Nanobody substitutions against a MoaD/ThiS family protein

The target was a MoaD/ThiS family protein from a Syntrophomonadaceae bacterium, possibly a single domain of the full protein. The binder was a 125-residue nanobody (VHH).

Target sequence: MQYCDKKEKDDGMQISYRALGELKQKMNPAEGVIKTEDQLDVETLLGILGINRKDLVIMVNDHKADVGDLLRDGDRVVIIPFVVGG

Starting binder: QVQLVESGGGSVQAGGSLRLSCAASGNISSLLIMGWFRQGPGKEREGVASILPDDGRTYYTDSVKGRFTISQDNAKNTIYLQMNSLKPEDTAMYFCAGIDLNRVASGRYDFYYYWGRGTQVTVSS

The two are predicted to dock like this:
């Protein structure tokens, strides 16, 4: 795990997110922005959003991501459930 | 365009087994998600099992876990649902589905579902 050094001009990192499918009816809000000064991975983002399901596909910047992947400032996350029901 | 054709449905006594097949007209590894849904009499359609064609991960609804197995054969552009220990409550029309994302704007997506016509499974006690 490696964190890139950069000059701080802003208040940390911003991650935009959107949940699709049935998650839209269960989340409030189903899309938004998370701001943090800490290193953030996909799993932690899901925890912040109150999502603890395993039946998800995660897209980061139009690429499929794993739950251990680190997020970077400006990343766009799409959260997709792929088993409905149960 | 992807077309999906299910086969393998039928009638079986409780405790029996069936194997459903879903043949795709296109390459199934180009789809984000493939899966099986079912709709019983007077019920809403529900997801049963899903597979991610590109990495092979699978997920199951709780009521079929341990009894049903989804699998894929990319050479035949086909997914399967092996259904064991069938129960009367498994009686339903079973639909194969392919799920893709259509990019409609920068960072915005819609689901697009490809549906088969369904195959009936009837489990008698």

The starting design covered the target's strand residues V57, V78 and I80 and the C-terminal stretch from F82 to V84, with charged R18, D62 and K64 nearby. Numbering is sequential along each chain and follows no antibody scheme. All structures and outcomes were computed, with designs judged at the modelled interface, and none was measured. Substitutions are always on the binder, and each variant was built on the baseline, the best design up to that point.

1. R57K/Y59R changed CDR2, where R57 lay near the like-charged target K64 and Y59 rested on target D55, F82 and V83. The variant was predicted to bind about as strongly as before, and the baseline stayed. In a shifted pose, the new lysine grazed target F82 and the arginine packed against it. Binder R103 lost its salt bridge while F37 reached target G85, so gains and losses may have cancelled.

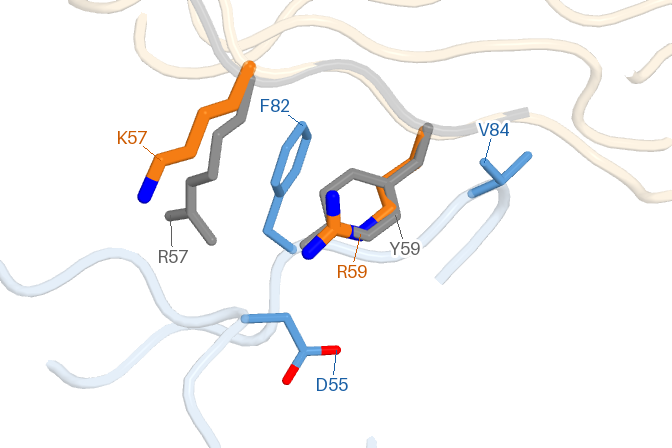
Y59R and R57K near target D55, F82 and V84, with the old binder overlaid on the new pose, old side chains gray, new ones orange and target residues blue. The close-ups each come from a single predicted structure, whose polar contacts are dashed; the text counts only contacts that most of the models share.

2. S50E/D55G replaced a CDR2 serine that touched target F82 and hydrogen-bonded to its backbone, and an aspartate paired with target K64. Carrying these, the binder was expected to attach less firmly, and they were dropped. No reliable pose emerged. Glutamate may have been too long and charged for the space beside F82, while glycine could not keep the salt bridge.

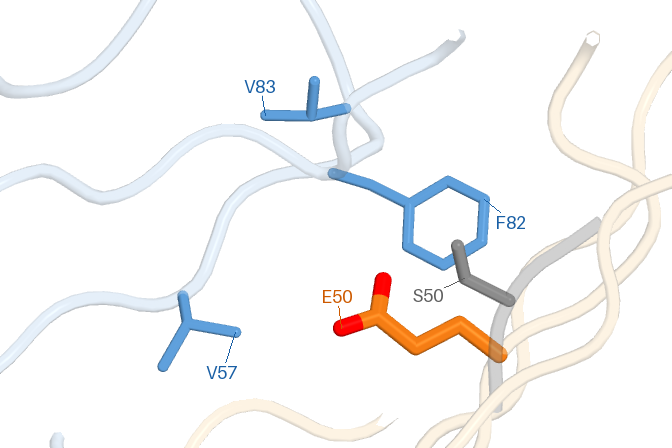
S50E beside target V57, F82 and V83.

3. I33L/R103N altered a CDR1 contact with target F82 and a CDR3 salt bridge to target D62. Predicted binding was roughly level with the baseline, which was retained. The leucine touched both target V57 and F82, while the asparagine found no lasting partner. Either that salt bridge mattered little or extra nonpolar packing made up for it.

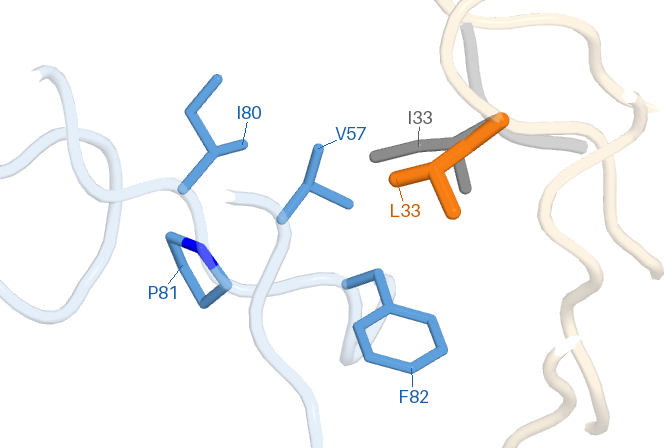
I33L among target V57, I80, P81 and F82.

4. L52F/R57W/L101V/R103Q spanned CDR2 and CDR3. L52 had lain on target V57 and F82, R57 near target K64 and L101 on target I80, while R103 paired with target D62. This variant underperformed the baseline in predicted binding and was set aside. Its placement was uncertain. The larger rings may have crowded the area around F82, but no single substitution could be blamed.

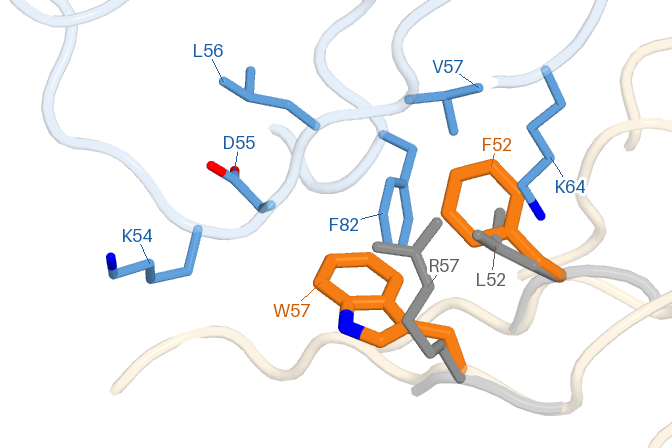
L52F and R57W overlaid on the earlier pose, near target V57, K64 and F82.

5. I33R/G107S changed the isoleucine on target F82 and a CDR3 glycine that only brushed target R76. The binder was predicted to bind more weakly, and neither was kept. The model could not place it with confidence. A charge on a nonpolar patch was a plausible cause, given that leucine had been tolerated at 33, although losing the glycine could also have strained CDR3.

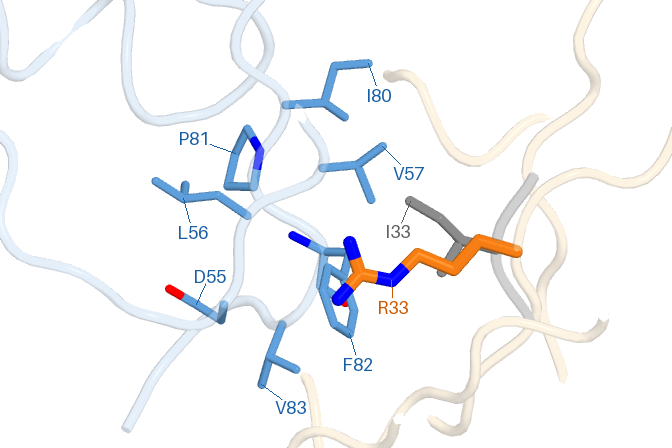
I33R overlaid on the earlier pose, near target V57, I80 and F82.

6. L52P/P53T/L101Y/A105R replaced the leucines on target V57/F82 and target I80, along with P53 and A105, which had no consistent contact. The binder was expected to attach far more firmly, and this became the baseline. The pose shifted, with P52 still on V57 and F82 and T53 making a backbone hydrogen bond to target K64. Y101 packed on target M59, D62 and I80 and hydrogen-bonded to D62. R105 formed a salt bridge with D62 and a backbone hydrogen bond with target R18, while binder D54 and R103 lost their salt bridges. Tyrosine plausibly suited a spot where nonpolar surface borders an acid, but the credit belonged to the whole set.

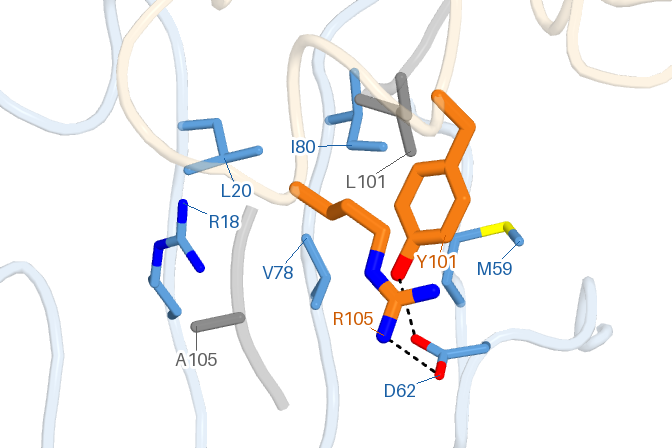
L101Y and A105R near target R18, M59, D62 and I80.

7. Y101L/V104I removed the tyrosine on target M59, D62 and I80 and enlarged a CDR3 valine that touched target L20 and made a backbone hydrogen bond to target R18. Predicted binding fell sharply against the baseline, and both were rejected. No dependable pose was found. Leucine lacked the hydroxyl to bond with D62, a likely cost, though the isoleucine could have contributed.

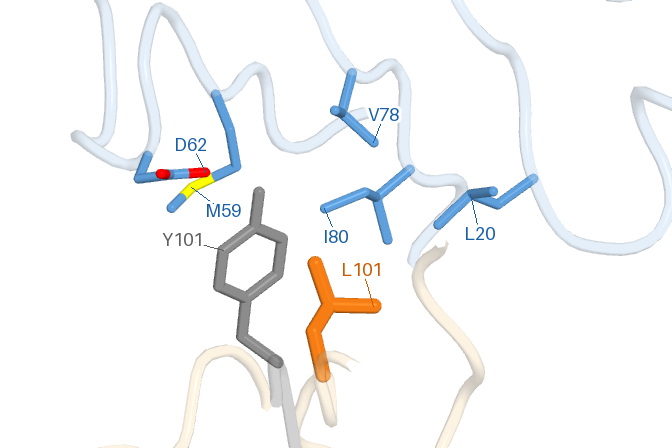
Y101L near target M59, D62 and I80.

8. S50N/P52V/R57S/D110L changed three CDR2 residues contacting target F82, of which R57 now also hydrogen-bonded to the backbone of target K54 and L56. In CDR3, D110 had paired with target K24. The variant fell far short of the baseline in predicted binding and was discarded. Its pose was unresolved. Serine probably could not span the distance arginine had, and leucine could not form a salt bridge.

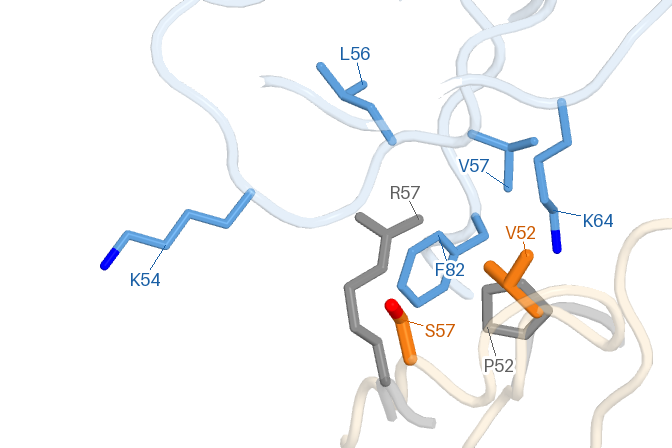
R57S and P52V overlaid on the earlier pose, near target K54, L56, V57 and F82.

9. S50D/Y59D/V104I/Y112L altered S50, bonded to the target F82 backbone, and Y59, lying along target F82 to V84. V104 had contacted target R18 and L20, and Y112 target V84. The binder was predicted to bind much more weakly, so the baseline held. No convincing complex formed in the model, perhaps because acids now faced a largely nonpolar tail that had lost aromatic cover.

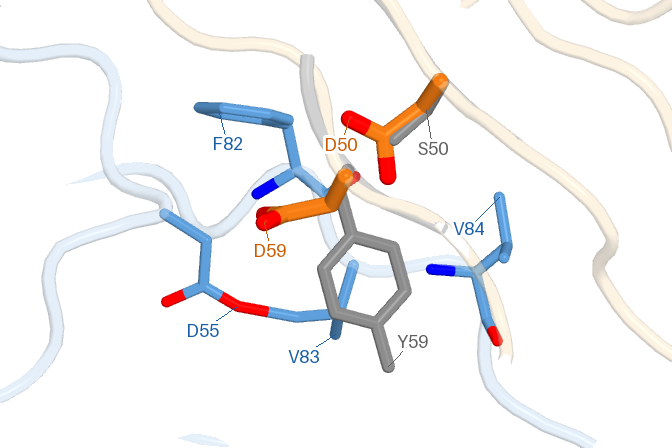
Y59D and S50D overlaid on the earlier pose, near target D55, F82, V83 and V84.

10. T53Y/Y101D replaced the threonine whose backbone bonded to target K64 and the tyrosine on target M59, D62 and I80. The binder was expected to attach far less firmly, and the pair was dropped. Y53 kept the backbone bond, but D101 only grazed M59, and binder R105 lost its links to target R18 and D62. This pointed to position 101, where a short acid would give up packing and could repel D62.

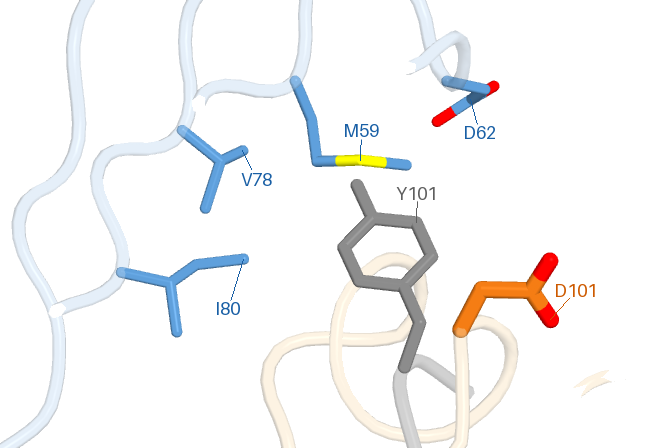
Y101D near target M59, D62 and I80.

11. T53A/R57Y changed the CDR2 residues that hydrogen-bonded to target K64 and to the backbone of target K54 and L56, with R57 also lying on target F82. Predicted binding was far below the baseline, which stood. The complex could not be modelled reliably. A backbone bond need not depend on threonine, so the loss of arginine's hydrogen bonds seemed the likelier cause.

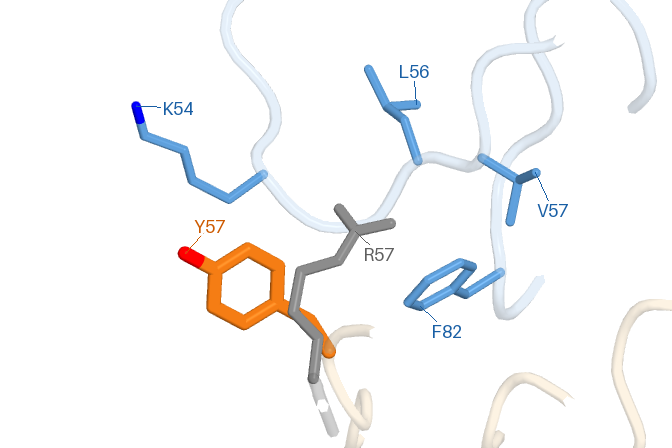
R57Y near target K54, L56, V57 and F82.

12. Y101L/Y113H paired removal of the tyrosine on target M59, D62 and I80 with a change at a CDR3 position that had no regular contact. The variant underperformed the baseline in predicted binding and was not kept. Of those target residues, L101 touched only M59, and binder R105 lost its backbone bond to target R18. H113 made no lasting contact, so the tyrosine lost at 101 was the more likely explanation.

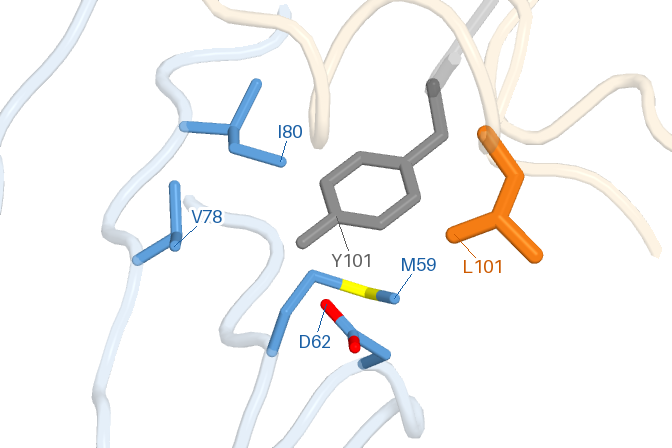
Y101L beside target M59, D62, V78 and I80.

13. I33N/D54E replaced the isoleucine on target V57 and F82 and lengthened a CDR2 aspartate that just reached target K64. The binder was predicted to bind much more weakly, and the baseline was unchanged. No pose could be trusted. Like arginine earlier, asparagine put a polar group on a hydrophobic patch, although its effect was not separated from that of D54E.

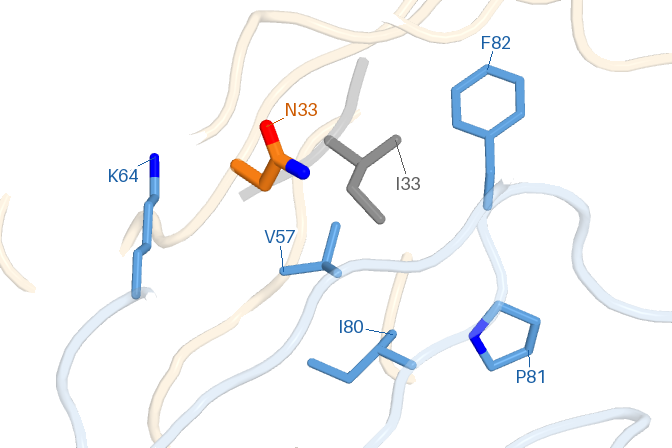
I33N near target V57, I80 and F82.

14. Y101L/D110E changed the tyrosine on target M59, D62 and I80 and the aspartate paired with target K24. The binder was expected to attach far less firmly, and both were discarded. The model settled on no clear arrangement. Glutamate preserved the charge, but the drop exceeded that with Y101L/Y113H, so its extra length may have added to the cost of losing the tyrosine.

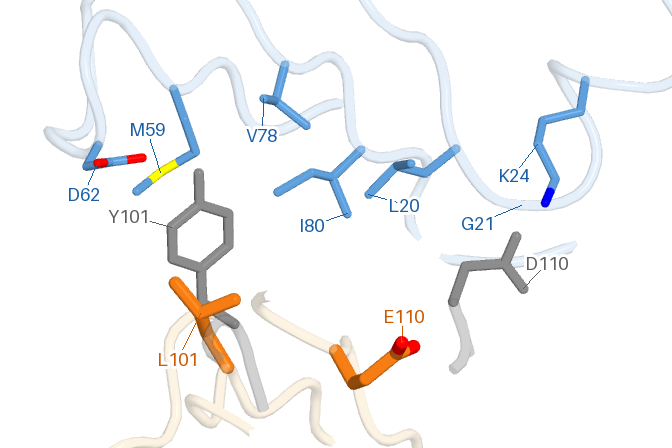
Y101L and D110E near target K24, M59, D62 and I80.

15. I99Y/Y109D changed two CDR3 residues, neither of which held a consistent target contact in the baseline. Predicted binding rose, and the variant became the new baseline. Y99 packed on target I80 and D109 formed a salt bridge with target K24, though binder R105 lost its backbone bond to target R18. The larger ring and the complementary charge could each have helped.

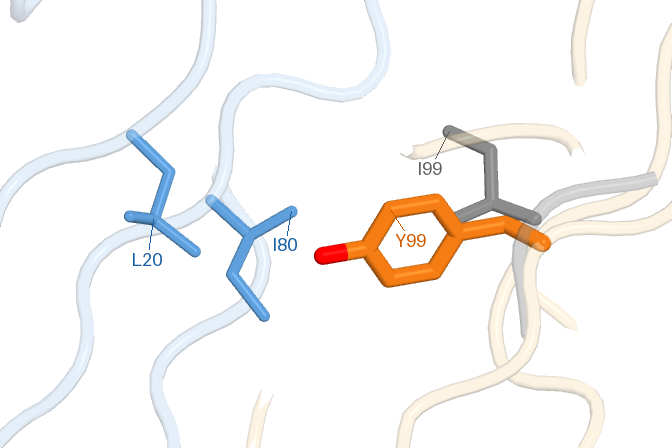
I99Y near target L20 and I80.

16. P52R/Y101L replaced the proline on target V57 and F82 and the tyrosine on target M59, D62 and I80. The variant trailed the baseline by a wide margin in predicted binding and was rejected. Its position on the target was uncertain. Beyond the probable cost at 101, a long cation may have fitted poorly on the nonpolar surface that leucine and proline had occupied.

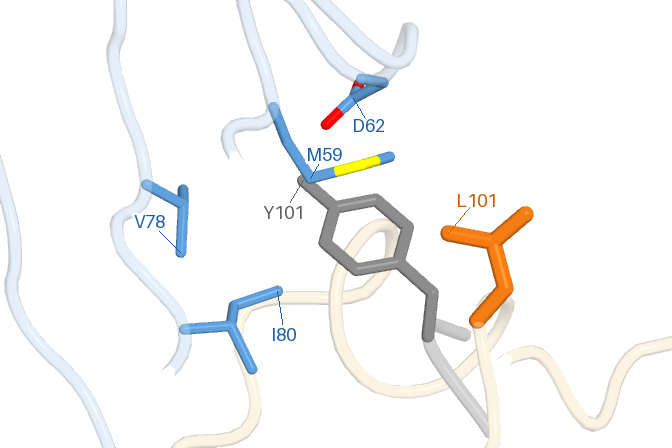
Y101L among target M59, D62, V78 and I80.

17. Y101L/F111D removed the ring on target M59, D62 and I80 and another CDR3 ring on target L20 and G21. The binder was predicted to bind much more weakly, and neither was retained. L101 kept only M59, and D111 had no stable partner. At target V84, binder Y99 and Y113 gained contact while F37 and Y59 lost it, which apparently did not compensate for the missing aromatics.

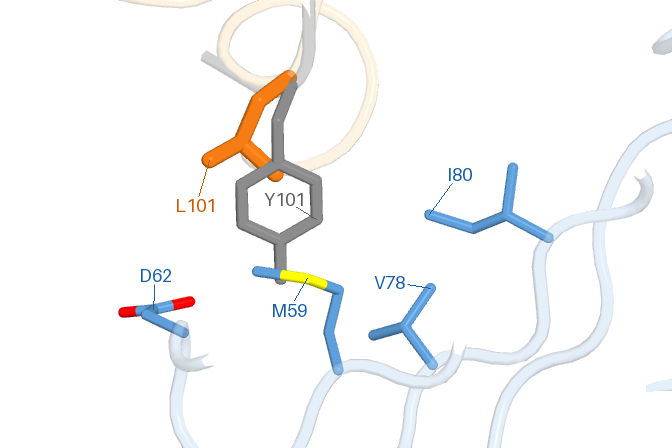
Y101L next to target M59, D62 and I80.

18. D55E/Y113H changed a CDR2 aspartate and a CDR3 tyrosine, both without a lasting target contact in the baseline. The binder was expected to attach more firmly, and both were carried forward. E55 formed a salt bridge with target K64, while H113 still had no regular partner. Binder D109 also packed on target L20, and V104 lost its backbone bond to target R18. Glutamate's extra reach was the likeliest benefit, though it was not tested alone.

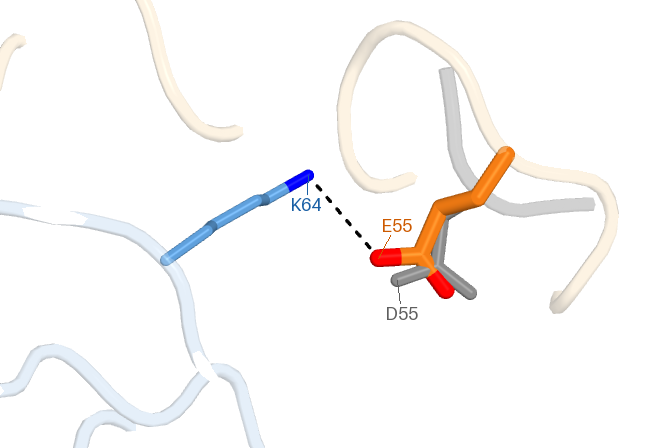
D55E beside target K64.

The best design overall carried L52P/P53T/D55E/I99Y/L101Y/A105R/Y109D/Y113H. It was predicted to bind far better than the starting design, and its interface was modelled with confidence.

Final binder: QVQLVESGGGSVQAGGSLRLSCAASGNISSLLIMGWFRQGPGKEREGVASIPTDEGRTYYTDSVKGRFTISQDNAKNTIYLQMNSLKPEDTAMYFCAGYDYNRVRSGRDDFYHYWGRGTQVTVSS

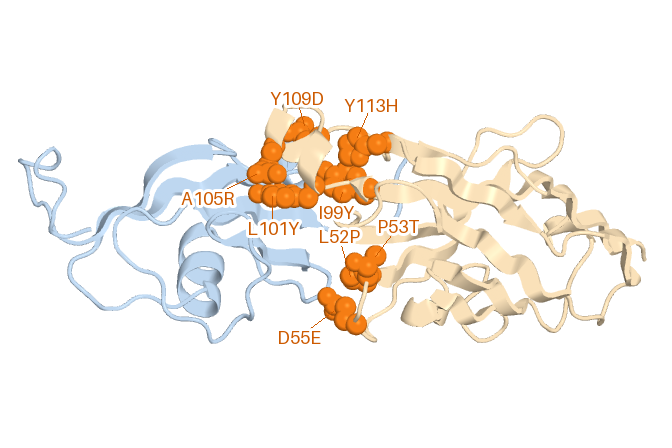
The final complex, with the target pale blue, the binder pale orange and side chains that differ from the start shown as orange spheres.

The predictions favored nonpolar cover for the middle of this site, with matched charges around it. Binder I33 and P52 covered target V57 and F82, while Y59 and framework F37 lay along the target's tail. Binder S50, R57 and framework R45 hydrogen-bonded to the target backbone. Tyrosines at binder 99 and 101 covered target I80, and Y101 also reached target M59 and hydrogen-bonded to D62. At the edges, the favored pairings were binder E55 with target K64, binder R105 with target D62, and binder D109 with target R18 and K24.

The predictions most consistently disfavored replacing Y101 once it was in place. They also argued against polar or charged residues at binder 33, anything larger than serine at 50, arginine at 52, acids at 59 or 111, and giving up the basic side chain at 57. Every variant combined substitutions, so these preferences remain inferences about individual positions.